The target is an archaeal FAD synthase.

Target sequence: MVRVMATGVFDILHPGHVLFLREARKLGDELVVVVARDSTVERLKHKPIMNEDIRRFMVESLKPVDRAVLGHKDDMYKTVEDVRPDIIVLGYDQKFDEKEIEEECRKRGIKVKVVRLKKYGDSDLNGTRKIIFKIVDRVDDLYAKDRNS

Starting minibinder sequence: GRSEEDDDEEREREQMIRFAEVQIAFLEEFLQEAREDAANGKGDESEVELLEEVIDQFRDALKRAKQ

Predicted starting complex, target first:
């Protein structure tokens, strides 16, 4: 039984996210996705458009995903200890060093292999950016309606 | 009657459903563009199939959440 772990924000899901998770699932028998908490994302960049519960729910509904969990706020390796994966999968643009993750896990008694996936599709990013601008406007409208409800 | 915790859970569930429906609508825009690209010989039919599957998966999840 090979457990694969992938991590990310997964704010507004787009084809690139879905393809990434499908490829990650192919590496093992079970895919656990760790969704970053709102507080973690805010500390590193901007507040997510979708809150962590929505992001986890949407990720968990995808066929290749066996389980989605919220990550630990302070230490990603605590999440690794909880999930106990055999393989940690990185996207092509995630700012982690594969060997550094493997070494830190080894110091904690965790044997993992880190695999970085390739970028898939050239045109997806350009179309995705245009659609993301549309999404931001419509999500703002949705939040305003909920406040008035 | 229902407790305050039950009412809060129902409200949060309904909000999650509404936001999930927005996400589906945007995936449908991606699908429309992918279909047009494929029809014009510029696209990848596998992307169309991927988007169709994902939208179906989200619709199934929402159906269960509404029960």
């Amino acid at each position: 039984m090979v457990r694969v772990m992938a991590t990310g924000v997964f704010d507004i899901l787009h084809p690139g996210h879905v393809l990434f998770l499908r490829e990650a699932r192919k590496l093992g028998d079970e895919l656990v996705v760790v969704v970053a908490r709102d507080s973690t994302v805010e500390r590193l960049k901007h507040k997510p458009i979708m809150n962590e519960d929505i992001r986890r729910f949407m990720v968990e509904s995808l066929k290749p995903v066996d389980r989605a969990v919220l990550g630990h706020k302070d230490d990603m390796y605590k999440t690794v200890e909880d999930v106990r994966p055999d393989i940690i999968v990185l996207g092509y643009d995630q700012k982690f060093d594969e060997k550094e993750i493997e070494e830190e896990c080894r110091k904690r008694g965790i044997k993992v292999k880190v695999v970085r996936l390739k970028k898939y599709g050239d045109s997806d990013l350009n179309g995705t950016r245009k659609i993301i601008f549309k999404i931001v406007d419509r999500v703002d409208d949705l939040y305003a309606k909920d406040r008035n409800s | 009657g229902r407790s305050e915790e039950d009412d809060d859970e129902e409200r949060e569930r309904e909000q999650m459903i509404r936001f999930a429906e927005v996400q589906i609508a945007f995936l449908e825009e991606f699908l429309q563009e992918a279909r047009e690209d494929a029809a014009n010989g510029k696209g990848d039919e596998s992307e169309v199939e991927l988007l169709e599957e994902v939208i179906d998966q989200f619709r199934d999840a929402l159906k269960r959440a509404k029960q």

Every structure and binding outcome described here is computed, not measured.

Problem 1. How does the binder fare with R18T in helix 1 and F58Y in helix 2?

Solution. Predicted affinity is lower, so the starting design remains the baseline. Binder Arg18 forms a salt bridge with target Asp146, while binder Phe58 lies against target Leu13, Met58, Ser61 and Leu62. The variant cannot be placed reliably. Losing the charge or adding a hydroxyl to a largely nonpolar patch could each be responsible.

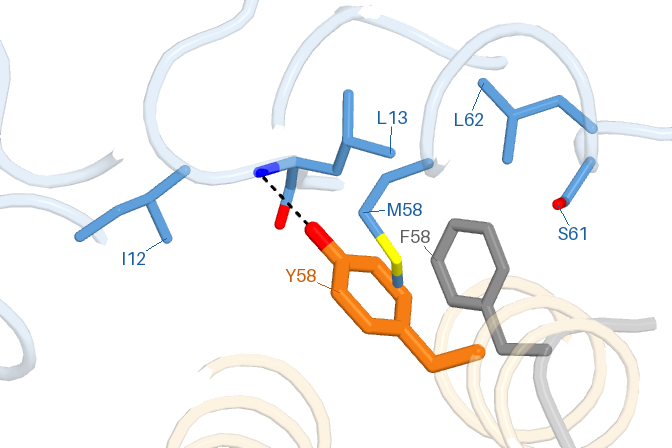
F58Y beside target Leu13, Met58, Ser61 and Leu62, with the old side chain gray, the new one orange and target residues blue. These views use one predicted model apiece and draw its polar contacts as dashes; a bond that most other predictions lack is treated as absent in the text.

Problem 2. What does M16L in helix 1 do?

Solution. The design ranks about the same, and the baseline is kept. Leucine touches target Phe57 as methionine does, suggesting that either nonpolar side chain serves in this design. Contact with target Leu142 passes from binder Val22 to binder Arg18.

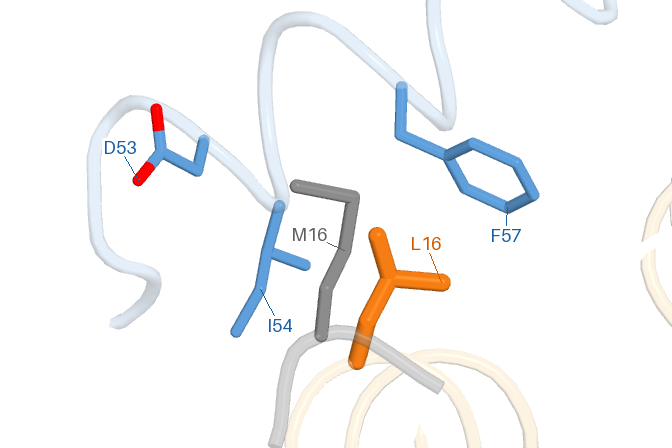
M16L with target Asp53, Ile54 and Phe57.

Problem 3. Where does Q57M in helix 2 rank?

Solution. It ranks lower than the baseline. Binder Gln57 rests against target Lys63 and hydrogen-bonds to its backbone. Methionine is similar in length but lacks the amide, which may explain the drop, although its own contacts are uncertain.

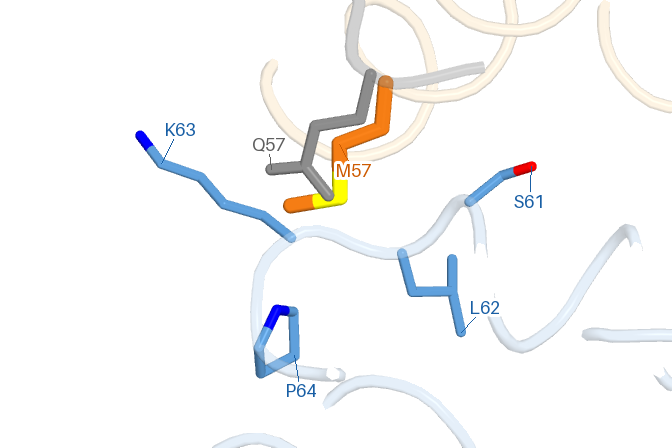
Q57M near target Ser61, Leu62, Lys63 and Pro64.

Problem 4. What follows from reversing a charge in helix 2 with E47K?

Solution. The result is lower predicted affinity. Binder Glu47 only grazes target Pro15, and the lysine variant has no dependable bound model. The contacts do not explain this outcome.

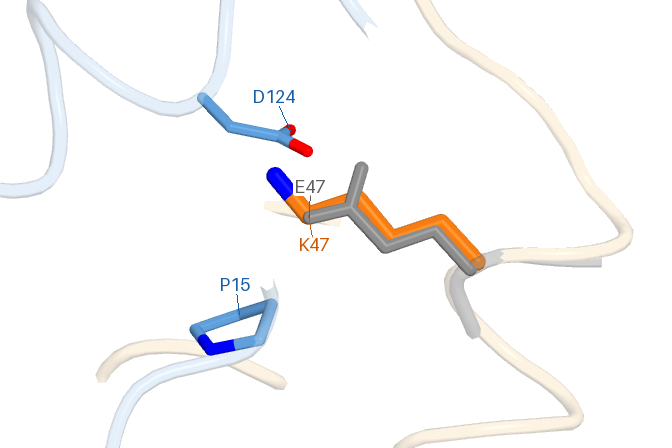
E47K overlaid on the earlier pose, with target Pro15 and Asp124.

Problem 5. How do L27N in helix 1 and Q57Y in helix 2 perform together?

Solution. The pair ranks lower. In the baseline, binder Leu27 brushes target Leu13, and binder Gln57 bonds to the target backbone. The new arrangement is unresolved. Tyrosine may forfeit that bond, or polar asparagine may suit its nonpolar neighbour poorly.

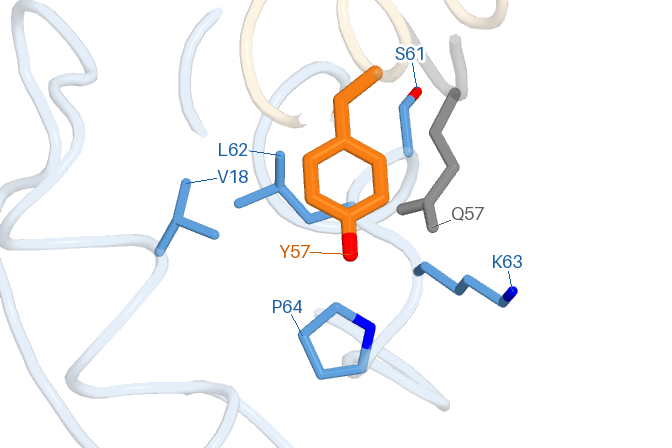
Q57Y with target Val18, Leu62, Lys63 and Pro64.

Problem 6. What is the effect of F26K in helix 1?

Solution. Affinity is predicted to be lower. Binder Phe26 leans on target Ile135 and Arg138. Lysine's placement is unclear, but it plausibly covers the isoleucine less well and brings a positive charge near the arginine.

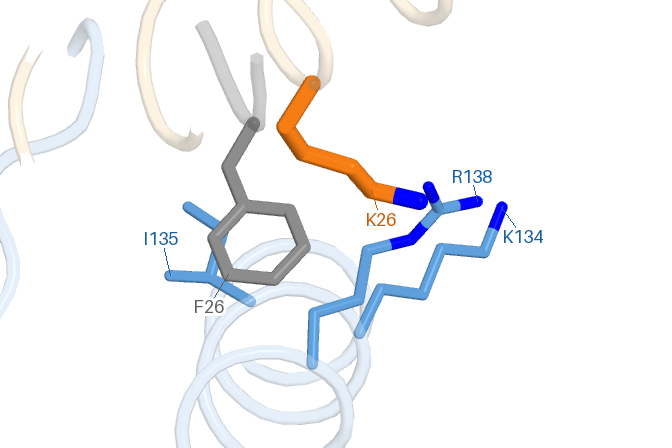
F26K beside target Lys134, Ile135 and Arg138.

Problem 7. How does F58M in helix 2 compare with the baseline?

Solution. This variant ranks lower. Binder Phe58 covers target Leu13, Met58, Ser61 and Leu62, whereas methionine yields no trustworthy complex. A rigid ring probably fills this patch better than a slimmer, flexible chain.

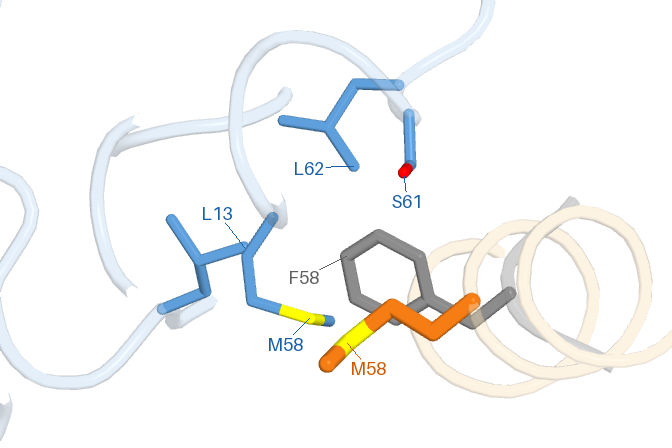
F58M among target Leu13, Met58, Ser61 and Leu62.

Problem 8. What happens with V54Y in helix 2?

Solution. Tyrosine gives lower predicted affinity. Binder Val54 nestles against target Val18 and Leu62, a natural setting for a compact aliphatic group. The variant's geometry is uncertain, but its large ring may crowd the site.

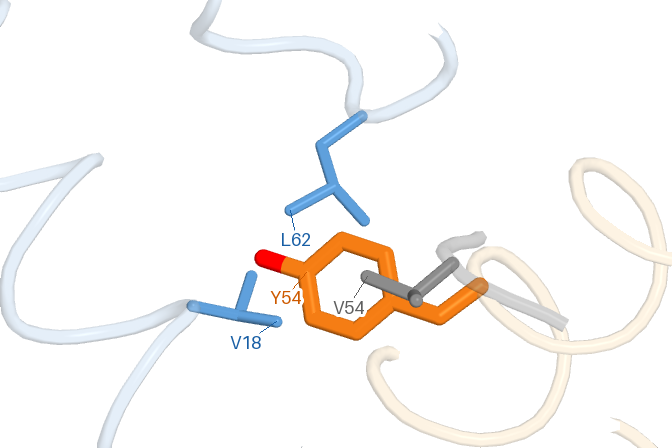
V54Y with target Val18 and Leu62.

Problem 9. Which way does Q57F in helix 2 move the ranking?

Solution. The design ranks lower. Phenylalanine cannot reproduce glutamine's hydrogen bond to the backbone of target Lys63, and no clear binding mode emerges. Methionine, tyrosine and phenylalanine all appear here in lower-ranked designs, suggesting that the amide matters more than added nonpolar surface.

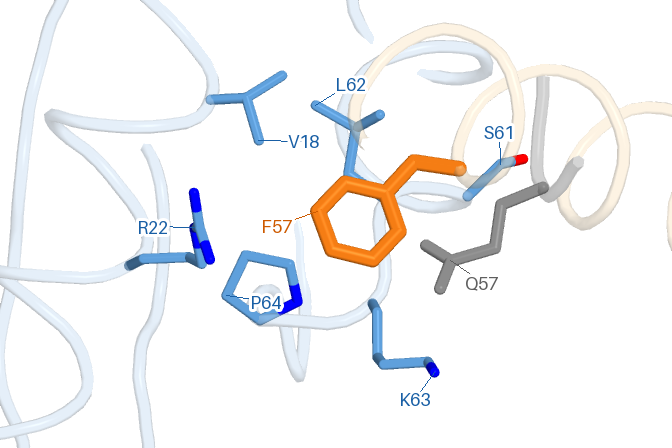
Q57F near target Val18, Arg22, Leu62 and Lys63.

Problem 10. What does F30L in helix 1 do to predicted affinity?

Solution. Predicted affinity is far higher, and this design becomes the baseline. Binder Phe30 contacts target His14, Pro15, Thr128 and Ile131, while leucine only skims Pro15 and Ile131. Binder Leu50 also gains contact with target Pro15. Since the mutated residue touches less, a plausible reading is that the bulky ring hinders the seating of the rest of the binder.

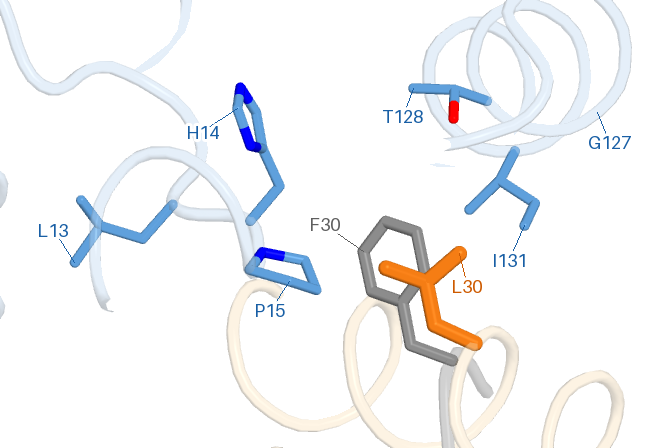
F30L with target His14, Pro15, Thr128 and Ile131.

Problem 11. With F30L in place, how does M16L in helix 1 fare?

Solution. It ranks far lower and is not kept. In this baseline, binder Met16 reaches target Asp53 and Ile54 as well as Phe57. The leucine variant cannot be positioned with confidence. Its branched side chain may manage the limited contact of step 2 yet fit poorly where flexible methionine is more fully engaged.

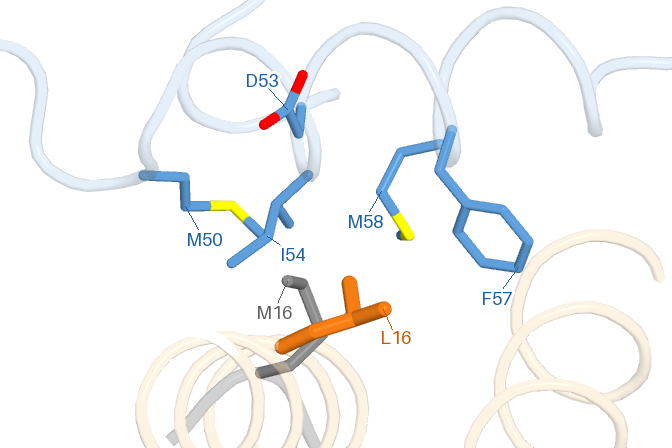
M16L among target Met50, Asp53, Ile54, Phe57 and Met58.

Problem 12. What is the outcome of L50F in helix 2?

Solution. Predicted affinity is much lower. Binder Leu50 fits against target Pro15, Val18 and Leu19. Phenylalanine's contacts are undetermined, but as both residues are nonpolar, size or shape is the likely difficulty.

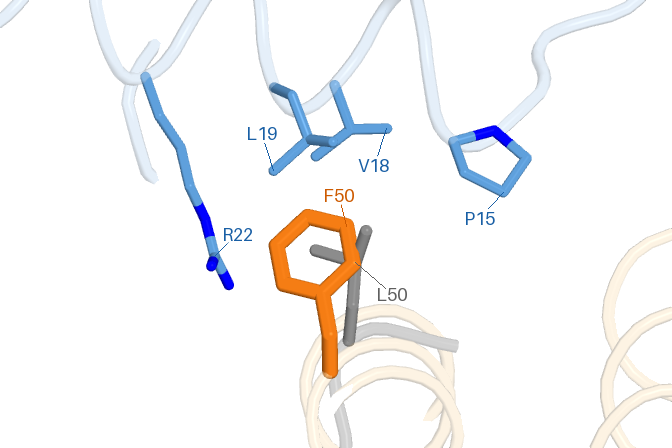
L50F overlaid on the earlier pose, with target Pro15, Val18, Leu19 and Arg22.

Problem 13. How does the design respond to V22E in helix 1?

Solution. It ranks far lower. Binder Val22 now touches target Met50, Ile135 and Arg138. Glutamate could in principle pair with the arginine, but no reliable structure supports this. Burying a charge beside methionine and isoleucine probably costs too much.

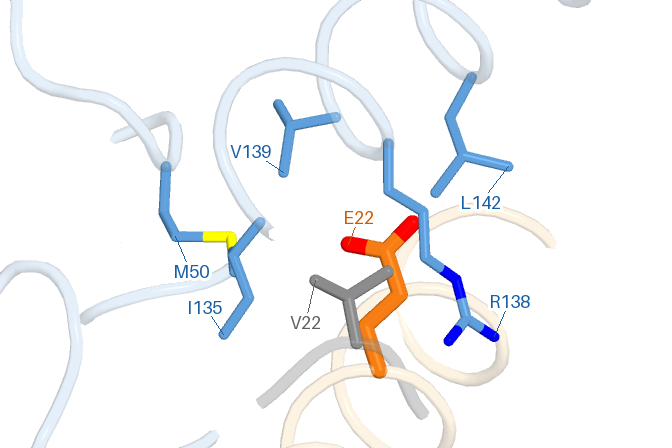
V22E overlaid on the earlier pose, with target Met50, Ile135 and Arg138.

Problem 14. What comes of combining L27F in helix 1 with L51Y in helix 2?

Solution. Predicted affinity is higher, and both mutations join F30L in the baseline. Where binder Leu27 just reaches target Leu13 and His14, phenylalanine packs against both, plus target Pro15 and Val18. Binder Tyr51 keeps leucine's contact with target Pro15.

Elsewhere, binder Gln57 gains target Leu62 and binder Ala65 gains target Phe57, while binder Leu50 loses target Pro15 and Val18 and binder Phe58 loses target Ser61. The broader packing of binder Phe27 is an appealing explanation, but neither mutation is tested alone.

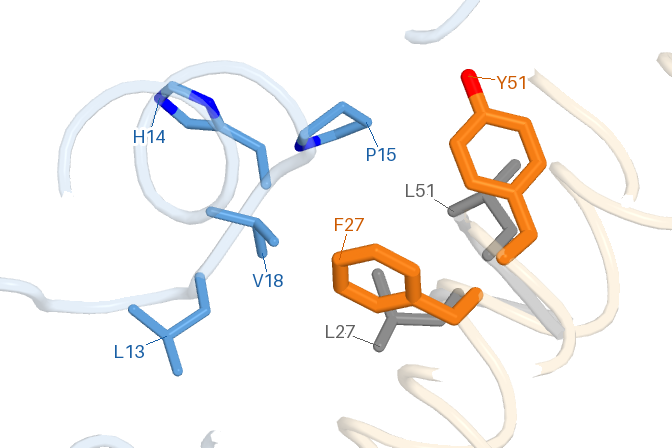
L27F and L51Y with target Leu13, His14, Pro15 and Val18.

Problem 15. Where does a design with M16I and E29R, both in helix 1, rank?

Solution. It ranks far lower, leaving the baseline unchanged. Binder Met16 lies against target Asp53, Ile54 and Phe57, while binder Glu29 touches target Ile131 and forms a salt bridge with target Lys134. The variant's interface is uncertain. Branched isoleucine may fit poorly, arginine may repel the lysine, or both.

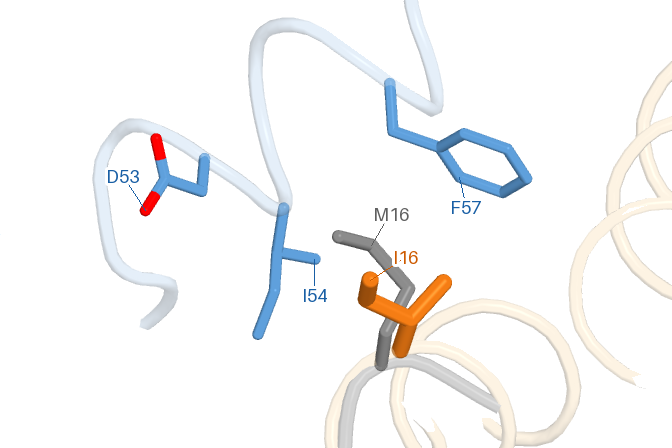
M16I overlaid on the earlier pose, with target Asp53, Ile54 and Phe57.

Problem 16. What does F19A in helix 1 do?

Solution. The design ranks higher, and the mutation is kept. Binder Phe19 contacts target Ile54, Val139, Leu142 and Tyr143, whereas alanine meets target Met50 and Met58. Binder Val22 gains target Met50, binder Gln23 gains target Ile12, and binder Glu29 forms a salt bridge with target Arg138.

In exchange, binder Gln15 loses its hydrogen bond to target Asp146, binder Phe27 loses target Val18, and binder Ala65 loses target Phe57. These scattered changes suggest that removing the ring lets helix 1 settle closer to the target's methionines.

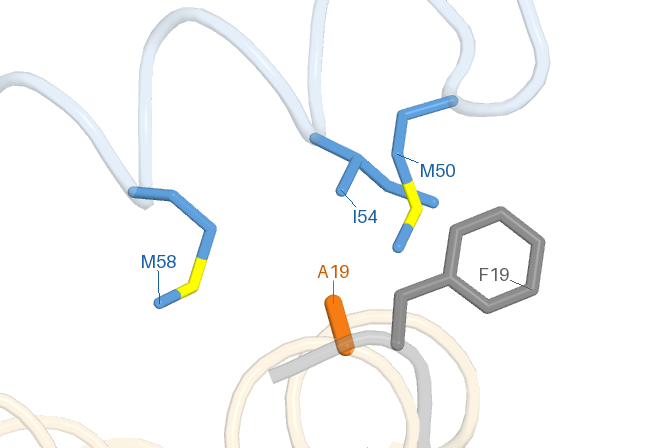
F19A with the old binder overlaid on the new pose, beside target Met50, Ile54 and Met58.

The best design carries F19A, L27F, F30L and L51Y. Its interface is modelled with confidence, and its predicted affinity is far higher than that of the start.

Final sequence: GRSEEDDDEEREREQMIRAAEVQIAFFEELLQEAREDAANGKGDESEVELYEEVIDQFRDALKRAKQ

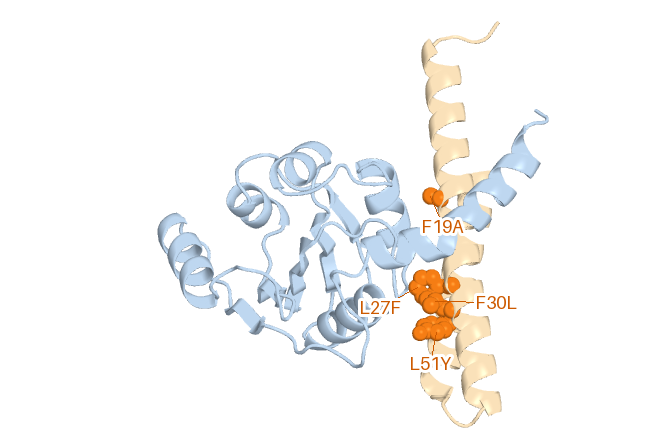
The final complex, with the target pale blue, the binder pale orange and side chains that differ from the start as orange spheres.

The predictions favor a mostly nonpolar binding face with carefully sized side chains. On helix 1, that means flexible Met16 against target Asp53, Ile54 and Phe57, small Ala19 and Ala20 against target Met58, and Val22 against target Met50 and Val139. Binder Phe26 covers target His14, Ile131 and Ile135, and leucine is preferred to phenylalanine at position 30. On helix 2, Leu50 meets target Leu19 and Arg22, compact Val54 meets target Val18, and Phe58 spans target Leu13, Met58 and Leu62. Binder Phe27 and Tyr51, both touching target Pro15, are supported as a pair.

The modelled polar anchors are binder Gln23 and Gln57, which hydrogen-bond to the backbones of target Leu13 and Lys63 respectively, and binder Glu29, which pairs with target Arg138. Of these, only Gln57 is tested alone.

The predictions argue against glutamate at binder position 22, lysine at 26 or 47, aromatic rings at 19, 30, 50 or 54, hydrophobic replacements at 57, methionine at 58, and leucine at 16 once Leu30 is present. They favor the fit of the whole binder, even when an individual side chain touches less of the target.